The target was 1-deoxy-D-xylulose 5-phosphate reductoisomerase from Enterobacterales, possibly just one domain of it: MKQLTILGSTGSIGCSTLDVVRHNPEHFRVVALVAGKNVTRMVEQCLEFSPRYAVMDDEASAKLLKTMLQQQGSRTEVLSGATSRLRYGSA

The starting binder was a nanobody, numbered here straight along its chain: DVQLQASGGGSVQAGGSLRLSCVASQNIENIPLMGWYRQVPGSQRERVALIGRGLLIYAGSVEGRFTISRDNAKNSIYLQMNNLKPEDSAVYYCRAINRGLYWGQGTQVTVSS

Structure prediction before any mutation:
Amino acid sequence: MKQLTILGSTGSIGCSTLDVVRHNPEHFRVVALVAGKNVTRMVEQCLEFSPRYAVMDDEASAKLLKTMLQQQGSRTEVLSGATSRLRYGSA
Amino acid sequence: DVQLQASGGGSVQAGGSLRLSCVASQNIENIPLMGWYRQVPGSQRERVALIGRGLLIYAGSVEGRFTISRDNAKNSIYLQMNNLKPEDSAVYYCRAINRGLYWGQGTQVTVSS
Repeated sequence: MKQLTILGSTGSIGCSTLDVVRHNPEHFRVVALVAGKNVTRMVEQCLEFSPRYAVMDDEASAKLLKTMLQQQGSRTEVLSGATSRLRYGSA
Repeated sequence: DVQLQASGGGSVQAGGSLRLSCVASQNIENIPLMGWYRQVPGSQRERVALIGRGLLIYAGSVEGRFTISRDNAKNSIYLQMNNLKPEDSAVYYCRAINRGLYWGQGTQVTVSS
């Protein structure tokens, strides 16, 4: 089982990568999805793949995604670019 | 596995209305997100409307004209399409997202000027 972080998950390359994961669920697990501002596509991807983390470019997009996912019962932790950089920098 | 059966497509003149139905093989109460997508030949499927728990999302091109709804007792979602335009012509698919990806069969909508 390979664990994946997918950068640009809502873009064409990211969606193609997720299509491979979708067709090979015994071989891959998505740990993190990282995207810019496409909150709607991220909500779809997070509910499909149940990643541990989802990262958006800014706090406004991250806050909106977090609210939508929580309303749908998702346990995915949502981070912003500023929040991720702080955690990444201190690690 | 969730099987989805879409119906209600057809031909109408511009300005007309259609109601699409999508019946699920299982109880939909626990499905966090469902929706309608459409596809014209040669293009990728595009999102039309999503419905979740306290969540409604519409494509800008259909907002104000289309209404998605959910009836848990009938295990169904619906798309009421009013003031139809020729650019709404497409194959419409229903979708369920619940730790996986499930699509229904398409139903054709054709809007003539």

The site was mostly helical and centred on the target's E44, L47 and E48. Binder Y37 hydrogen-bonded to E44, binder R47 formed a salt bridge with it, and binder R95 paired with both glutamates. Binder L33, L50 and I97 added nonpolar contact, while CDR2 reached target T40, M68 and Q72.

Nothing was measured in a lab: all structures and outcomes were computed. Each mutant was built on, and compared with, the baseline, meaning the best design so far. All substitutions were in the binder.

The first mutant was P32->S + G100->Y. P32 in CDR1 had grazed target L47 and Q72, and G100 in CDR3 had grazed target E48. Its predicted affinity came out far behind the baseline's. The complex could not be modelled reliably, and the two substitutions could not be judged separately from this mutant alone.

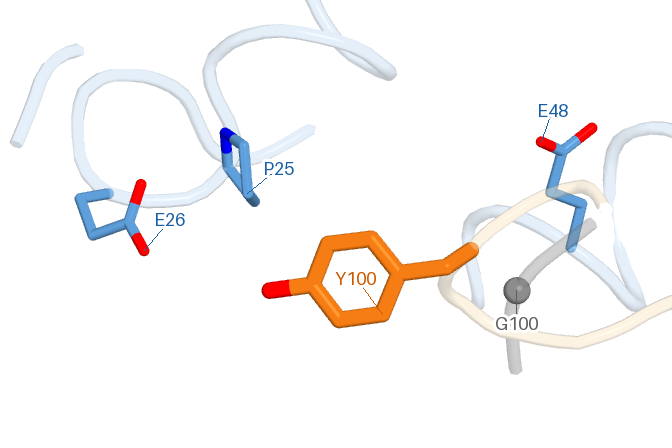
G100->Y near target P25, E26 and E48, with the old residue in gray, the new one in orange and target residues in blue. These views use one predicted model apiece and draw its polar contacts as dashes; the text goes by what most predictions agree on, which may be fewer bonds.

R53->L changed a CDR2 residue whose backbone hydrogen-bonded to target Q72. The mutant showed greatly reduced predicted binding, with no dependable placement on the target. Leucine can offer the same backbone bond, so that contact did not explain the loss. Arginine's length or charge may have mattered.

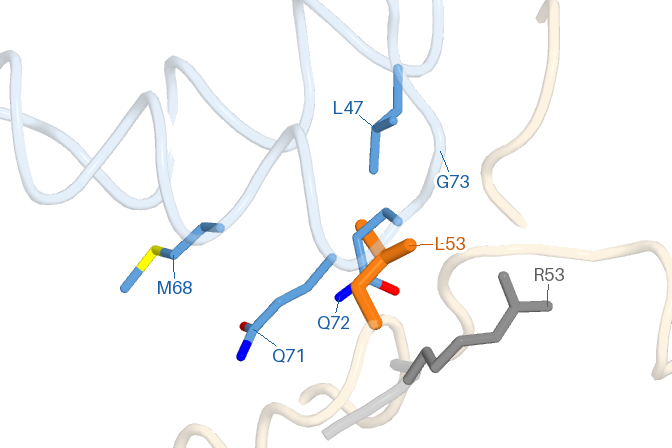
R53->L laid onto the baseline's pose, near target L47, M68, Q71 and Q72.

N98->I replaced a CDR3 asparagine that only brushed target L47. It made predicted binding weaker, and the binder's position became uncertain. A greasy side chain near a leucine might seem a natural match, but a β-branched residue may have suited the loop's shape less well.

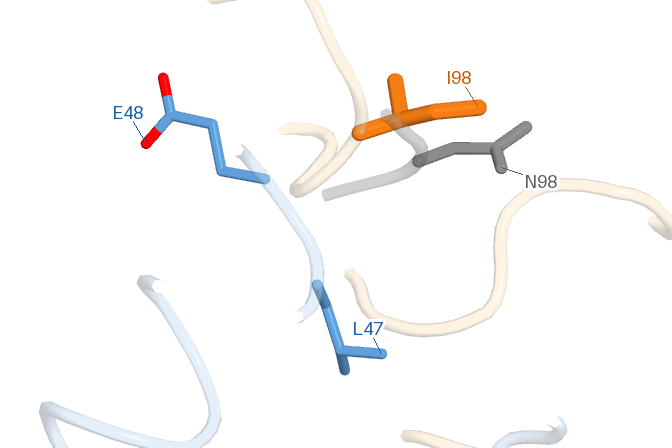
N98->I beside target L47 and E48.

G54->L put a bulky side chain on a CDR2 glycine at the fringe of target Q71. Its computed affinity fell well short of the baseline's, and no convincing complex emerged. Glycine can adopt backbone angles that other residues resist, and the turn here may have needed them.

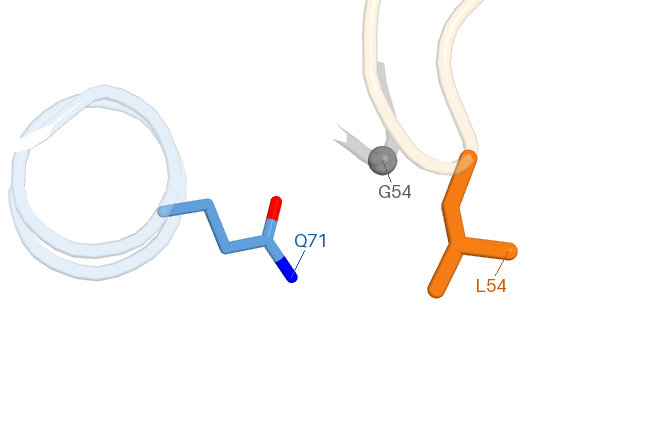
G54->L beside target Q71.

I97->F enlarged the CDR3 residue that nestled among target E44, L47 and E48. The mutant showed sharply reduced binding in the prediction, and its docking was unreliable. Those target residues lie on one face of a helix, where a rigid ring probably fitted less well than a compact aliphatic group.

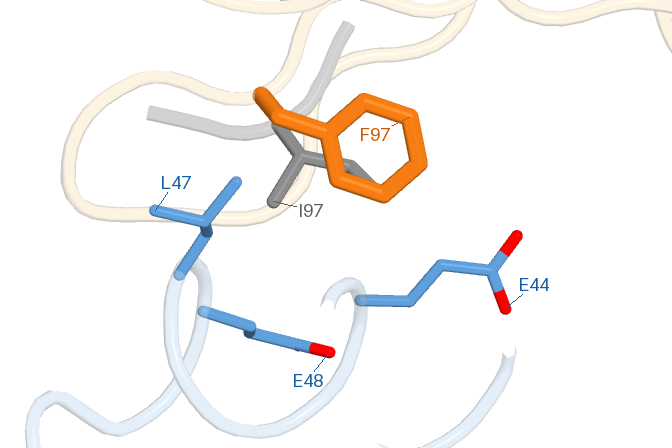
I97->F with target E44, L47 and E48.

P32->L exchanged the proline at the edge of target L47 and Q72 for a larger nonpolar residue. It made expected binding much weaker and left no trustworthy structure. Extra hydrophobic bulk was apparently not what this spot needed.

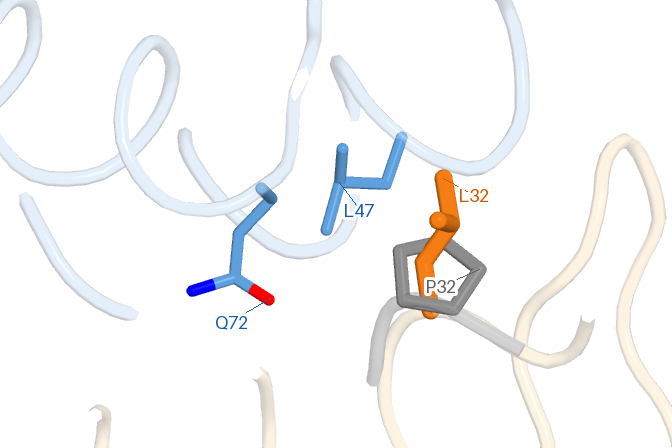
P32->L near target L47 and Q72.

I97->E + G100->S altered both the isoleucine resting on target E44, L47 and E48 and the glycine skimming E48. The pair's predicted affinity trailed the baseline's by a wide margin, with no settled binding mode. A carboxylate between two target glutamates would plausibly be repelled, though the serine could also have contributed.

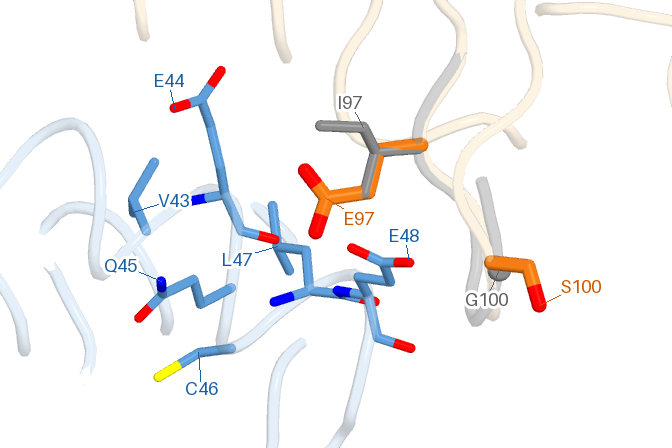
I97->E + G100->S laid onto the baseline's pose, along target V43 to E48.

G100->Y was then tested alone, at the glycine lightly touching target E48. This mutant showed far poorer modelled binding and could not be placed with confidence. Tyrosine was thus enough to cause a loss like that of the first mutant, perhaps by crowding the loop away from the helix. The effect of P32->S remained unknown.

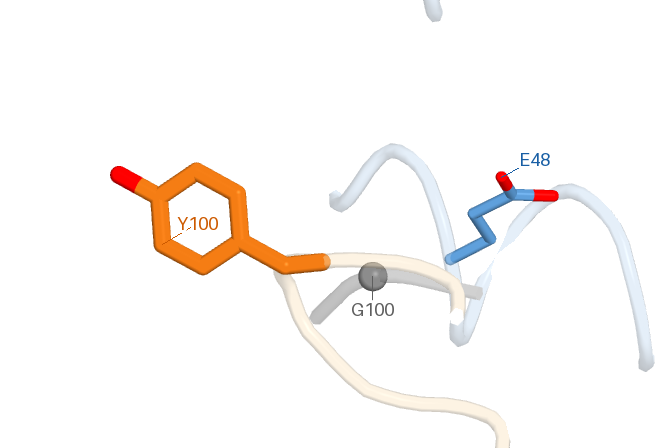
G100->Y beside target E48.

R99->G removed the side chain of a CDR3 residue whose backbone hydrogen-bonded to the backbone of target L47. It made predicted binding stronger, and the mutant became the baseline. The hydrogen bond survived, as it needed no side chain. No new contact accounted for the gain, although glycine may have let the loop settle more comfortably.

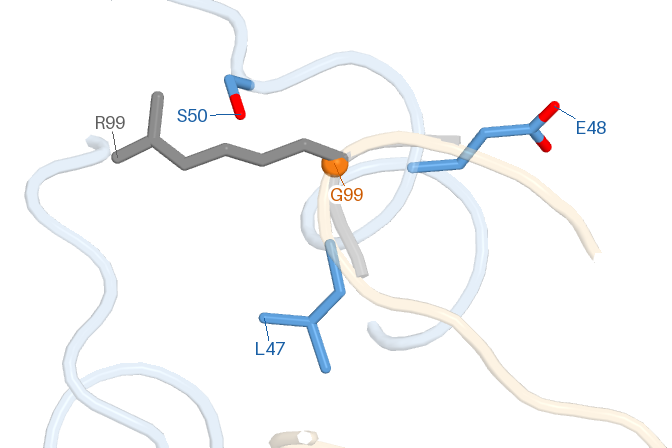
R99->G near target L47, E48 and S50.

P32->Q changed the CDR1 proline, which in this baseline leaned against target L47. Its predicted affinity came out ahead, so it was carried forward with R99->G. Glutamine kept the L47 contact and added a hydrogen bond to the backbone of target Q72. Binder R95 also no longer sat close to the like-charged target R22. The new bond was a likely source of the gain, since leucine could not have made it, though leucine had been tested on an earlier baseline.

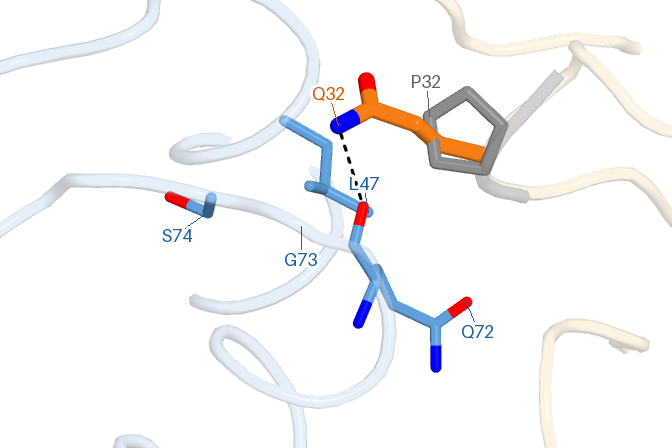
P32->Q with target L47, Q72, G73 and S74.

L56->I + L101->S paired a CDR2 residue that had no steady target contact with a CDR3 leucine lying against target R22 and E48. The mutant showed improved computed binding, and both substitutions joined the baseline. I56 still made no lasting contact, while S101 touched E48 but not R22. Binder R95 regained a salt bridge with E48 that it had made in the starting design, and again came close to R22. A small polar residue may have suited these charged neighbours, but neither substitution was tested alone.

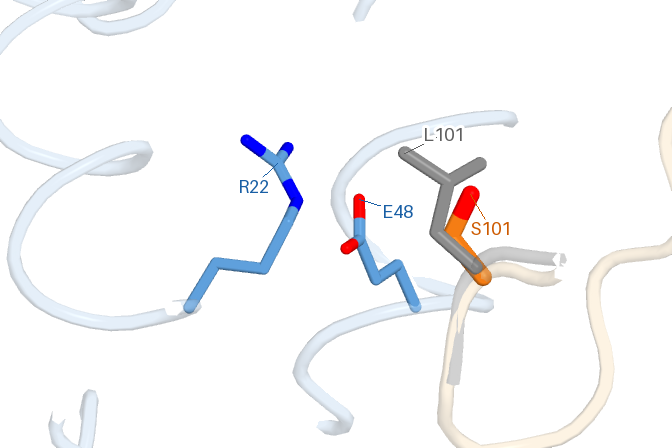
L101->S near target R22 and E48.

G54->D introduced an acid at the CDR2 glycine that glanced off target Q71. It made predicted binding weaker. Aspartate touched Q71 just as faintly, so it brought no useful interaction. Its milder penalty than leucine's, albeit on a different baseline, fitted the idea of a turn that preferred glycine, since aspartate tolerates unusual backbone angles better than most residues.

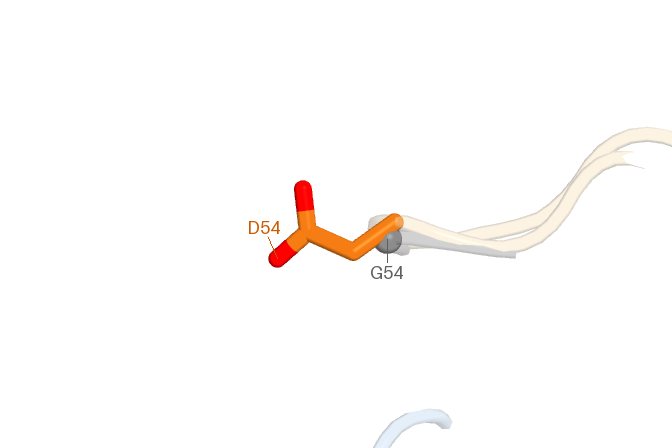
G54->D, with no target residue close enough to be drawn.

G99->H restored a side chain at the position bonded, backbone to backbone, to target L47. Its expected affinity came out about even with the baseline's, and G99 stayed. Histidine kept that bond and added another to target S50. The position evidently had room for a ring, but an extra hydrogen bond need not pay, since it may merely replace one to water.

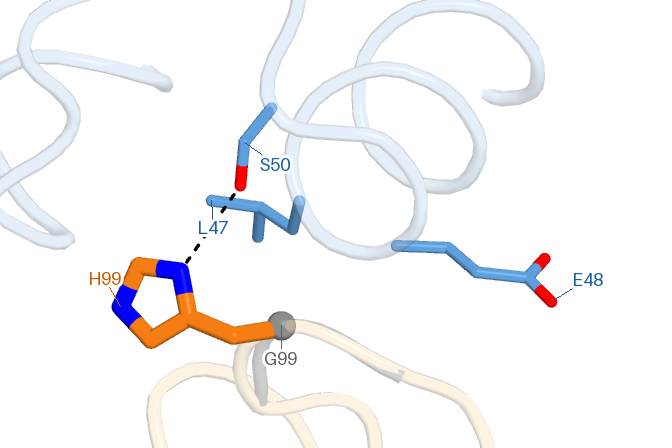
G99->H with target L47, E48 and S50.

L55->R + S101->V changed the CDR2 leucine that rested on target M68 and the serine next to target E48. The mutant showed a large drop in predicted binding and yielded no credible complex. Charge against a methionine could have spoiled a hydrophobic contact, and valine gave up serine's hydroxyl beside an acid. Either or both could have been responsible.

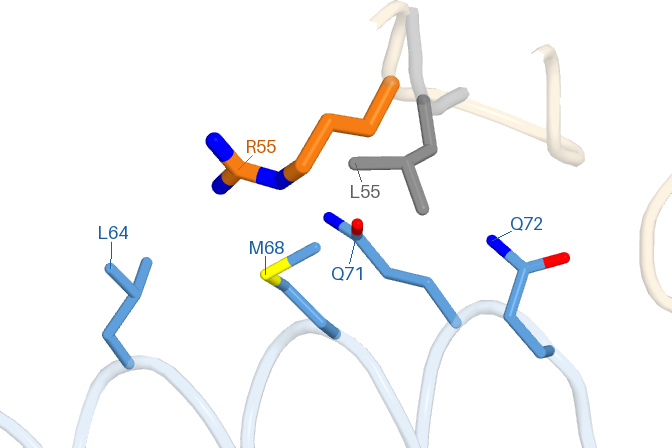
L55->R near target L64, M68, Q71 and Q72.

G54->P replaced the flexible glycine bordering target Q71 with the most constrained residue. It made modelled binding much weaker, even though proline sat more fully against Q71. All three replacements at this position had now lost ground, which suggested that backbone freedom mattered more than added contact.

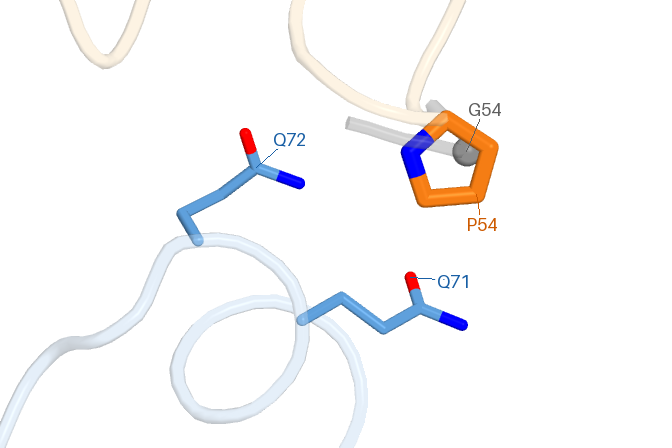
G54->P beside target Q71 and Q72.

L50->K + R53->K placed lysines at two CDR2 positions, where leucine had pressed against target E44 and the arginine's backbone had bonded to target Q72. The predicted affinity ended up far behind the baseline's, and the arrangement of the complex was uncertain. Lysine near E44 might look attractive, but binder R47 and R95 already served that glutamate, so a further positive charge may have been unwelcome. The loss of R53 could equally have been the cause.

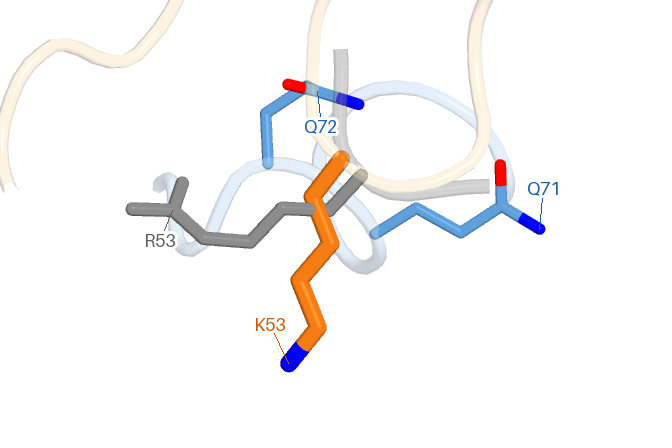
R53->K near target Q71 and Q72.

The best design overall carried P32->Q + L56->I + R99->G + L101->S: DVQLQASGGGSVQAGGSLRLSCVASQNIENIQLMGWYRQVPGSQRERVALIGRGLIIYAGSVEGRFTISRDNAKNSIYLQMNNLKPEDSAVYYCRAINGGSYWGQGTQVTVSS

It was predicted to bind far better than the starting nanobody, and its interface was modelled with confidence. In it, G100 also formed a backbone-to-backbone hydrogen bond with target E48.

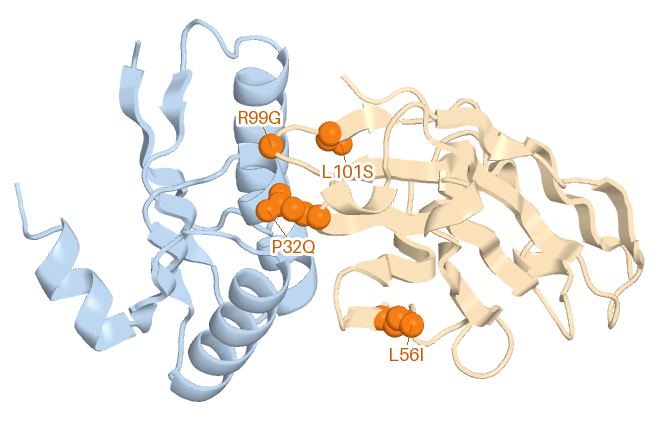
The final complex, with the target in pale blue, the binder in pale orange and the side chains that differ from the start as orange spheres.

Taken together, the predictions favored a binder that gripped the target's E44, L47 and E48 with compact I97 and a closely fitting CDR3 backbone. They favored glycine at 100, glycine or histidine at 99, the original asparagine at 98, and glutamine at 32 to reach the backbone of target Q72. Serine at 101 was favored in company with I56. Binder Y37, R47 and R95 supplied the polar partners for the glutamates, while L33, L50, L55 and I57 supplied nonpolar contact with target L47, E44, M68 and T40 respectively, though none of these seven was varied alone.

The predictions also favored keeping G54 and R53 in CDR2. They argued against aromatic bulk at 97 or 100 and leucine at 32 and, less certainly because the substitutions came in pairs, against charge at 50, 55 or 97.